Target, a polymerase nucleotidyl transferase domain-containing protein from Cyanophyceae: MNIQKKSSNFIQQRLKLSPIDITNICEQWKIKKMSLFGSILREDFNHNSDIDILIQFAPYARQGLLTLAKLKHHLEDMTQRSVDIVVQESVENSENWIRKEEILNTAQIIYEQR

Starting antibody Fv, numbered sequentially along each chain: VH: EVQLQESGAELMKPGASVKISCKATGYTVTDYRMEWIKQRPGHSLEWIGEIYPYFNDTYYNEKVKGKVTFTADASSNTAYMQLSSLTSEDSAVYYCARRPFFLDYWGQGTTLTVSS VL: DIELTQSPATLSVTPGDSVSLSCRASQSIKEKLHWYQQKSHESPRLLIKYTDELQSGIPSRFSGSGSGTDFTLSINSVETEDFGVYFCQQSDKQPRTFGGGTKLDIK

Predicted starting complex, target first:
Amino acid sequence: MNIQKKSSNFIQQRLKLSPIDITNICEQWKIKKMSLFGSILREDFNHNSDIDILIQFAPYARQGLLTLAKLKHHLEDMTQRSVDIVVQESVENSENWIRKEEILNTAQIIYEQR
Amino acid sequence: EVQLQESGAELMKPGASVKISCKATGYTVTDYRMEWIKQRPGHSLEWIGEIYPYFNDTYYNEKVKGKVTFTADASSNTAYMQLSSLTSEDSAVYYCARRPFFLDYWGQGTTLTVSS
Amino acid sequence: DIELTQSPATLSVTPGDSVSLSCRASQSIKEKLHWYQQKSHESPRLLIKYTDELQSGIPSRFSGSGSGTDFTLSINSVETEDFGVYFCQQSDKQPRTFGGGTKLDIK
Repeated sequence: MNIQKKSSNFIQQRLKLSPIDITNICEQWKIKKMSLFGSILREDFNHNSDIDILIQFAPYARQGLLTLAKLKHHLEDMTQRSVDIVVQESVENSENWIRKEEILNTAQIIYEQR
Repeated sequence: EVQLQESGAELMKPGASVKISCKATGYTVTDYRMEWIKQRPGHSLEWIGEIYPYFNDTYYNEKVKGKVTFTADASSNTAYMQLSSLTSEDSAVYYCARRPFFLDYWGQGTTLTVSS
Repeated sequence: DIELTQSPATLSVTPGDSVSLSCRASQSIKEKLHWYQQKSHESPRLLIKYTDELQSGIPSRFSGSGSGTDFTLSINSVETEDFGVYFCQQSDKQPRTFGGGTKLDIK
């Protein structure tokens, strides 16, 4: 199920992933929620900027360093940009208050299963 | 099921233009990137470029810039590659191929023969 | 452009043999290497994506390995339907170049 949150046209143009690309990635990698954060949401985004993605995996989905590295590289192929993937549970358990609040409060959902 | 059906073989004269079609069935052509690949007899596969119709983006190998144009038509669910100013070096089989992350479905190929 | 050098150019084997085909990149392409099979008078078919991910419907006797610049396609116990030409392709940078191919002949 592709549940697209309202996003501005400029974010879609920056991401360069169609709704079906997003759905396919999320189904293949068992992602329950995918959100964008960082400069892609701001006016300082440019051709050198990374894409910062926040992921919540579905219950019982297995994840590991190899899985995240492969997902990162698939997304980099599609977007032709460097991609940084952050797992939501990792951020929620972080002792870095500033990073935690910046990511969780600013992230914009682009896919959510339900 | 996903299928890519290319137009039939073409016999062309030097200097002419040709438009090769790639009709998609089983999916919507605007949802995926499509790449075009050239294969001359005795040669390897050569990447010509891609179109991402959802964003109307095209990317061409520099070696073919100015010779090739990609388009896509949502109403007929068909992608197109136009080759201009044909020479004998353009004689080859041309494939369209769908790309989500890799080339998962290929057309059957269109043989182009350019003879004087 | 990133060059992919495949070796050997031709490999003759008896059915049941196990073989390895090499693809070497002129610079690191991480794991962004894909393998295709092209049988005579057919279009290419995807076998392996991202170095080691077997495409759905491809027999498990095919496997891939490698990283960075050196990659290998392995076929365990070659069958008669496996003969043809095998191409590697990189997707790290445009143009997404192909290797020169390895022809697998069954003898």

All structures and outcomes described here are computed predictions rather than experimental measurements.

## Trial 1: light-chain Y50F

Light-chain Tyr50 lies against target His74 and Asp77 and hydrogen-bonds to the latter. With Y50F, predicted binding holds steady, and the starting design remains the incumbent. Phenylalanine keeps the packing without the hydrogen bond. Target Asp77 trades its salt bridge to light-chain Lys32 for one to heavy-chain Arg99. The hydroxyl appears dispensable.

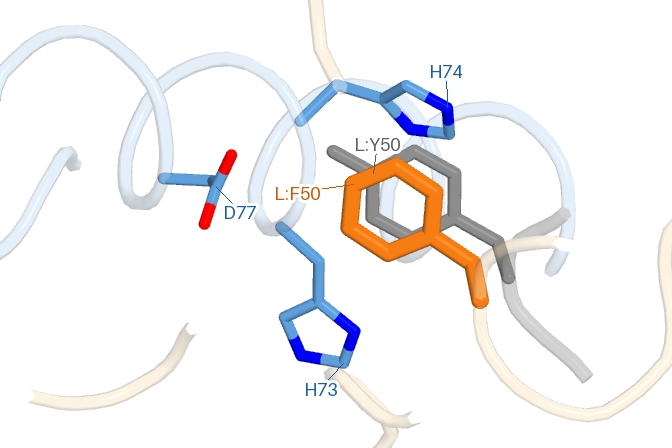
Light-chain Y50F, with the old side chain in gray, the new one in orange, and target His73, His74 and Asp77 in blue. Each close-up shows one of several predicted models, with close polar atoms joined by dashes; only those that persist from model to model count as bonds in the text.

## Trial 2: heavy-chain P100T

Heavy-chain Pro100 only grazes target Met78. The P100T variant matches the incumbent in predicted binding. Threonine is equally peripheral, which probably explains the indifference.

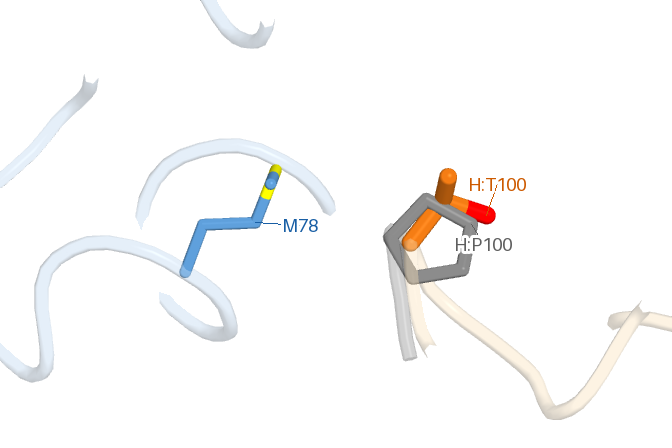
Heavy-chain P100T beside target Met78.

## Trial 3: heavy-chain F101W/light-chain K30A

Heavy-chain Phe101 contacts target Ile25, His74 and Met78, while light-chain Lys30 touches target His73 and pairs with Glu76. The modelled effect of both mutations together is neutral. Tryptophan exchanges target His74 for Asn24, and alanine makes no lasting contact. Each may be tolerated, or their effects may cancel.

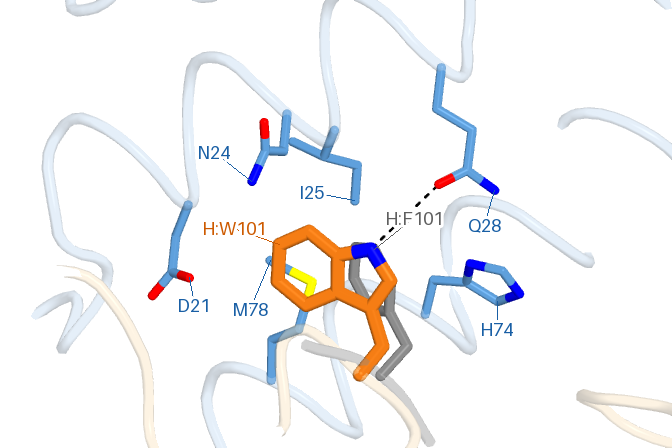
Heavy-chain F101W with target Asp21, Asn24, Ile25, Gln28, His74 and Met78.

## Trial 4: heavy-chain Y52F

Heavy-chain Tyr52 rests on target Ser18 and hydrogen-bonds to its backbone, its side chain and target Asp21. Per the model, Y52F probably boosts affinity, and it is carried forward. The ring stays on target Ser18 without those hydrogen bonds. The contacts alone do not explain the gain; possibly the bonds do not repay the cost of stripping water from the hydroxyl.

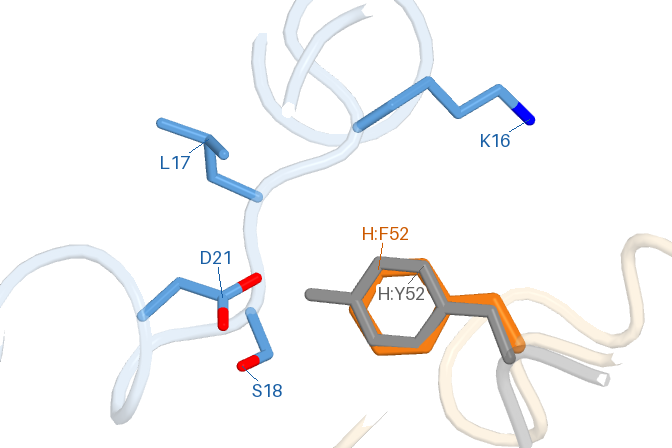
Heavy-chain Y52F with target Lys16, Leu17, Ser18 and Asp21.

## Trial 5: light-chain E31Q

Light-chain Glu31 touches and hydrogen-bonds to target His73. Computed against the incumbent, E31Q is flat for binding. The uncharged glutamine has no persistent target contact, suggesting that the original interaction contributes little.

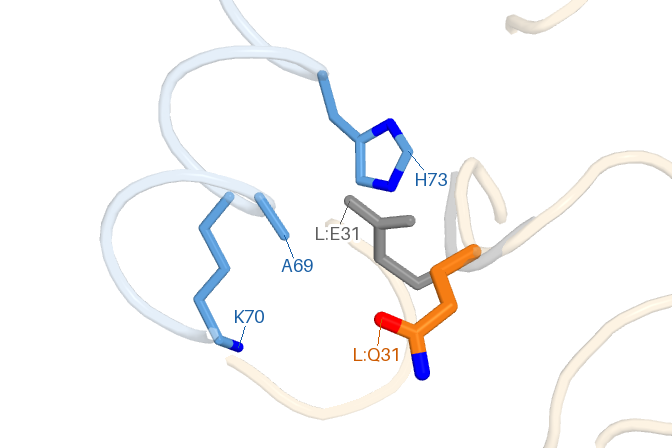
Light-chain E31Q with target Ala69, Lys70 and His73.

## Trial 6: heavy-chain R99V

Heavy-chain Arg99 donates a hydrogen bond to the backbone of target Asp77. With R99V, predicted binding worsens. Valine makes no stable contact, probably because reaching and engaging this acidic residue takes a long, polar side chain.

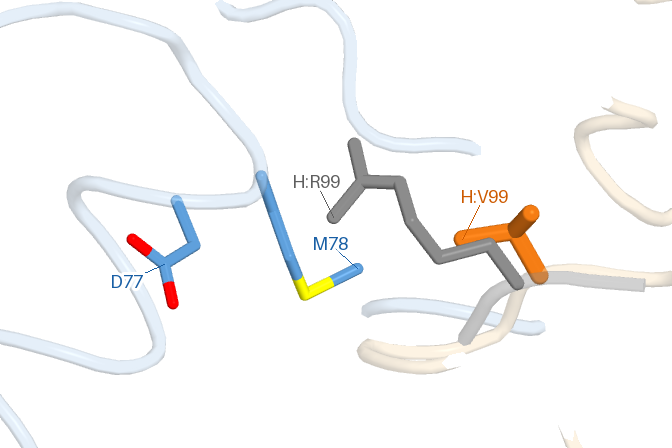
Heavy-chain R99V with target Asp77 and Met78.

## Trial 7: heavy-chain F52T

Heavy-chain Phe52 sits against target Ser18. The F52T variant is predicted to underperform the incumbent. Threonine loses touch with the target, although heavy-chain Phe55 picks up the contact with target Ser18. A small polar side chain apparently cannot fill the space left by the ring.

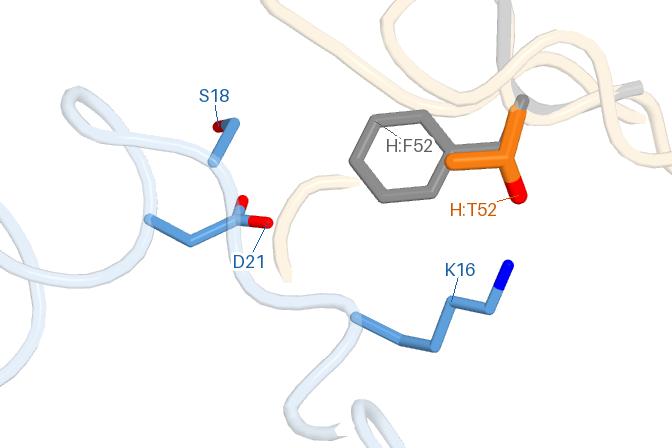
Heavy-chain F52T with target Lys16, Ser18 and Asp21.

## Trial 8: heavy-chain R33A

Heavy-chain Arg33 forms a salt bridge with target Asp21, hydrogen-bonds to the backbones of target Lys16 and Met78, and leans on that methionine. The predicted effect of R33A on binding is a large reduction. The variant cannot be placed reliably on the target, so its contacts are unknown. The arginine probably anchors the complex by linking two target segments distant in sequence.

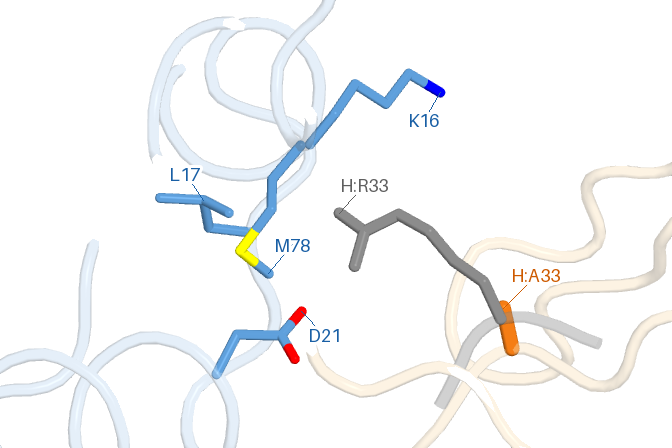
Heavy-chain R33A with target Lys16, Leu17, Asp21 and Met78.

## Trial 9: heavy-chain R33F

An aromatic ring now replaces heavy-chain Arg33, the link between target Lys16, Asp21 and Met78. Per the model, R33F probably lowers affinity sharply. Again, no trustworthy binding geometry emerges. Bulk appears to be no substitute for the charge and hydrogen-bond donors that both the alanine and phenylalanine side chains lack.

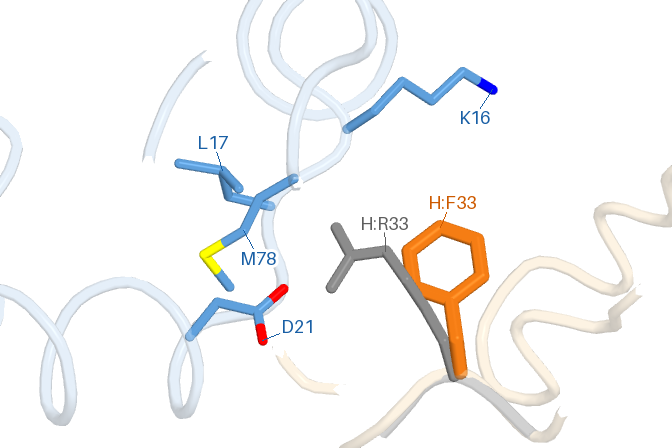
Heavy-chain R33F laid onto the earlier design's pose, with target Lys16, Leu17, Asp21 and Met78.

## Trial 10: heavy-chain F55A

Heavy-chain Phe55 covers target Gln12, Gln13, Lys16 and Leu17, where a helix gives way to a loop. The computed outcome of F55A is negative for binding. Alanine reaches only target Lys16. Heavy-chain Phe52 and Tyr54 gain contacts with target Lys16 and Leu17, respectively, but these seem insufficient to replace the ring's broad surface.

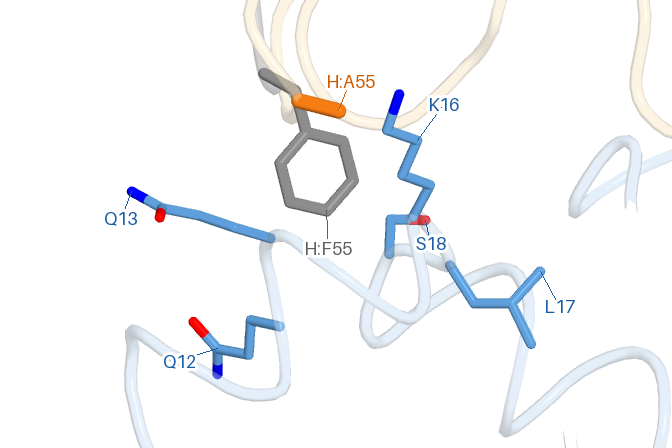
Heavy-chain F55A with target Gln12, Gln13, Lys16, Leu17 and Ser18.

## Trial 11: heavy-chain F52W

This mutation enlarges heavy-chain Phe52, the ring against target Ser18. With F52W, predicted binding weakens. Tryptophan meets target Lys16 instead. Farther away, heavy-chain Phe101 loses target His74, and light-chain Lys30 and Lys32 lose target His73. The larger ring may shift the interface at a cost that new polar contacts with target His74 and Asp77 do not offset.

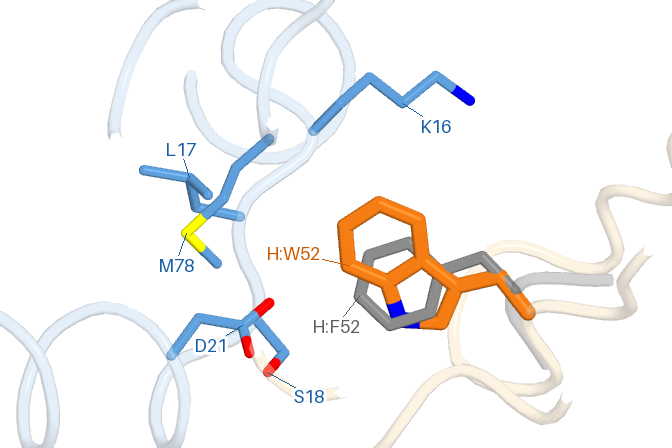
Heavy-chain F52W with target Lys16, Leu17, Ser18, Asp21 and Met78.

## Trial 12: heavy-chain P100L/light-chain K32I

Heavy-chain Pro100 scarcely reaches target Met78. Light-chain Lys32 lies along target His73 and Asp77 and forms salt bridges with Glu76 and Asp77. The double mutant is predicted to outperform the incumbent, and both mutations are kept.

Leucine and the neighbouring heavy-chain Phe101 now contact target Asn24, while isoleucine retains only target His73. Light-chain Glu31 lets go of that histidine, and heavy-chain Asp31 loses a hydrogen bond to target Ser18. Nonpolar packing may be worth more here than the lost polar interactions, but this trial alone cannot credit either mutation.

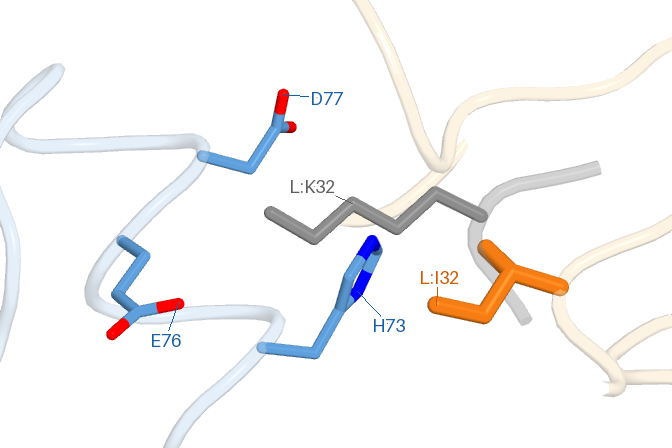
Light-chain K32I with target His73, Glu76 and Asp77.

## Trial 13: heavy-chain L100P

Heavy-chain Leu100, which contacts target Asn24, reverts to proline. The predicted effect on binding is neutral, so the incumbent keeps leucine. Proline merely brushes target Asn24 and Met78. Because light-chain K32I is still present, it is the likely source of the preceding gain.

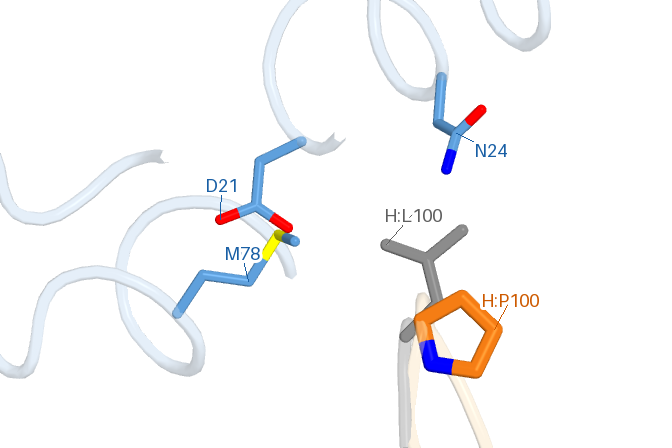
Heavy-chain L100P with target Asp21, Asn24 and Met78.

## Trial 14: light-chain Q94F

Light-chain Gln94 makes only marginal contact with target Asp77 and Gln80. Per the model, Q94F probably raises affinity, and it joins the incumbent. Phenylalanine settles against target Gln80, its flat ring plausibly burying surface that the flexible glutamine leaves exposed.

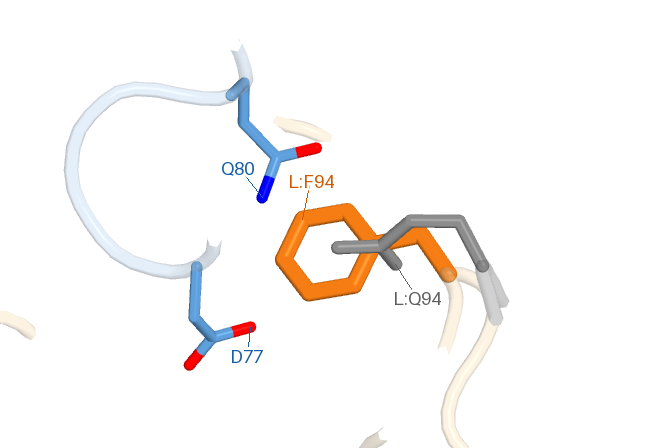
Light-chain Q94F with target Asp77 and Gln80.

## Trial 15: heavy-chain F101E

In the incumbent, heavy-chain Phe101 nestles among target Ile25, Gln28, Trp29, His74 and Met78. Computed against that design, F101E is negative for binding. Glutamate hydrogen-bonds to target His73 and His74 but abandons the nonpolar residues and approaches the like-charged Asp77. Heavy-chain Leu100 also loses its packing. Lost hydrophobic contact and charge repulsion probably both contribute.

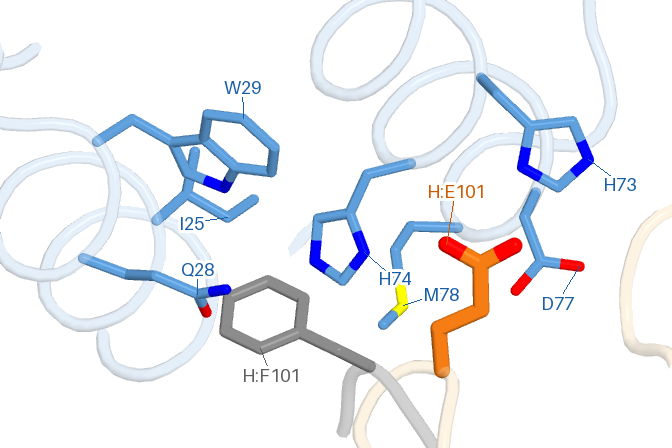
Heavy-chain F101E with target Ile25, Gln28, Trp29, His73, His74, Asp77 and Met78.

## Trial 16: light-chain K93Q

Light-chain Lys93 has no sustained contact with the target. With K93Q, predicted binding is about the same, and the incumbent stands. Glutamine is likewise unengaged, so the charge here seems to matter little.

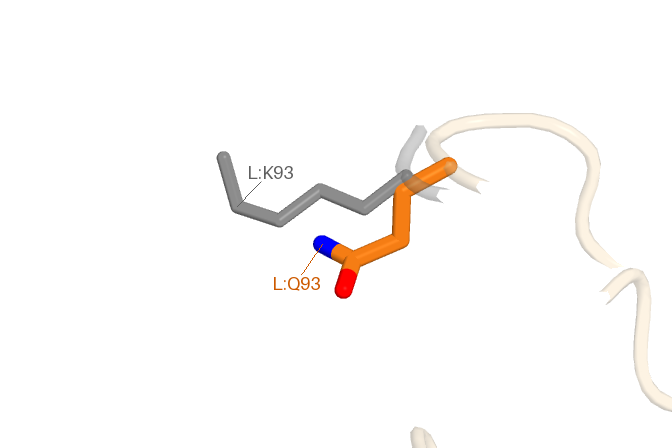
Light-chain K93Q, with no target residue close enough to be drawn.

## The resulting design

The best design carries heavy-chain Y52F/P100L and light-chain K32I/Q94F. It is predicted to bind far better than the starting Fv, with a confidently modelled interface.

Final sequence: VH: EVQLQESGAELMKPGASVKISCKATGYTVTDYRMEWIKQRPGHSLEWIGEIFPYFNDTYYNEKVKGKVTFTADASSNTAYMQLSSLTSEDSAVYYCARRLFFLDYWGQGTTLTVSS VL: DIELTQSPATLSVTPGDSVSLSCRASQSIKEILHWYQQKSHESPRLLIKYTDELQSGIPSRFSGSGSGTDFTLSINSVETEDFGVYFCQQSDKFPRTFGGGTKLDIK

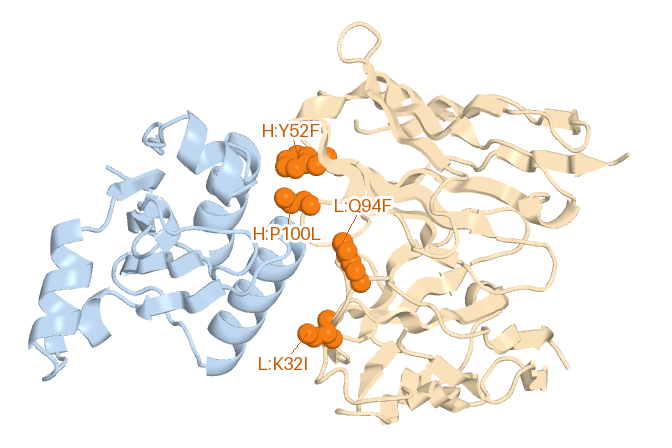
The final complex, with the target in pale blue, the binder in pale orange and side chains that differ from the start as orange spheres.

The predictions favor a binder that combines two arginines with well-fitted nonpolar side chains. Heavy-chain Arg33, which joins target Asp21 to the Lys16 and Met78 backbones, is the most sensitive position tested, and heavy-chain Arg99 engages target Asp77. Phenylalanine suits heavy-chain position 52 against target Ser18, heavy-chain position 55 over the target's Gln12 to Ser18 stretch, and heavy-chain position 101 on the helical patch around target Ile25, Trp29 and Met78. In the light chain, the predictions favor Phe94 against target Gln80 and, by inference, Ile32 against target His73.

Heavy-chain position 100 and light-chain positions 31, 50 and 93 tolerate the mutations tried, so a modelled hydrogen bond is not in itself a reason to keep a residue. The predictions disfavor replacing either arginine with a nonpolar residue, trimming heavy-chain Phe55, making heavy-chain Phe52 smaller, larger or hydroxylated, and placing a negative charge at heavy-chain position 101, near target Asp77.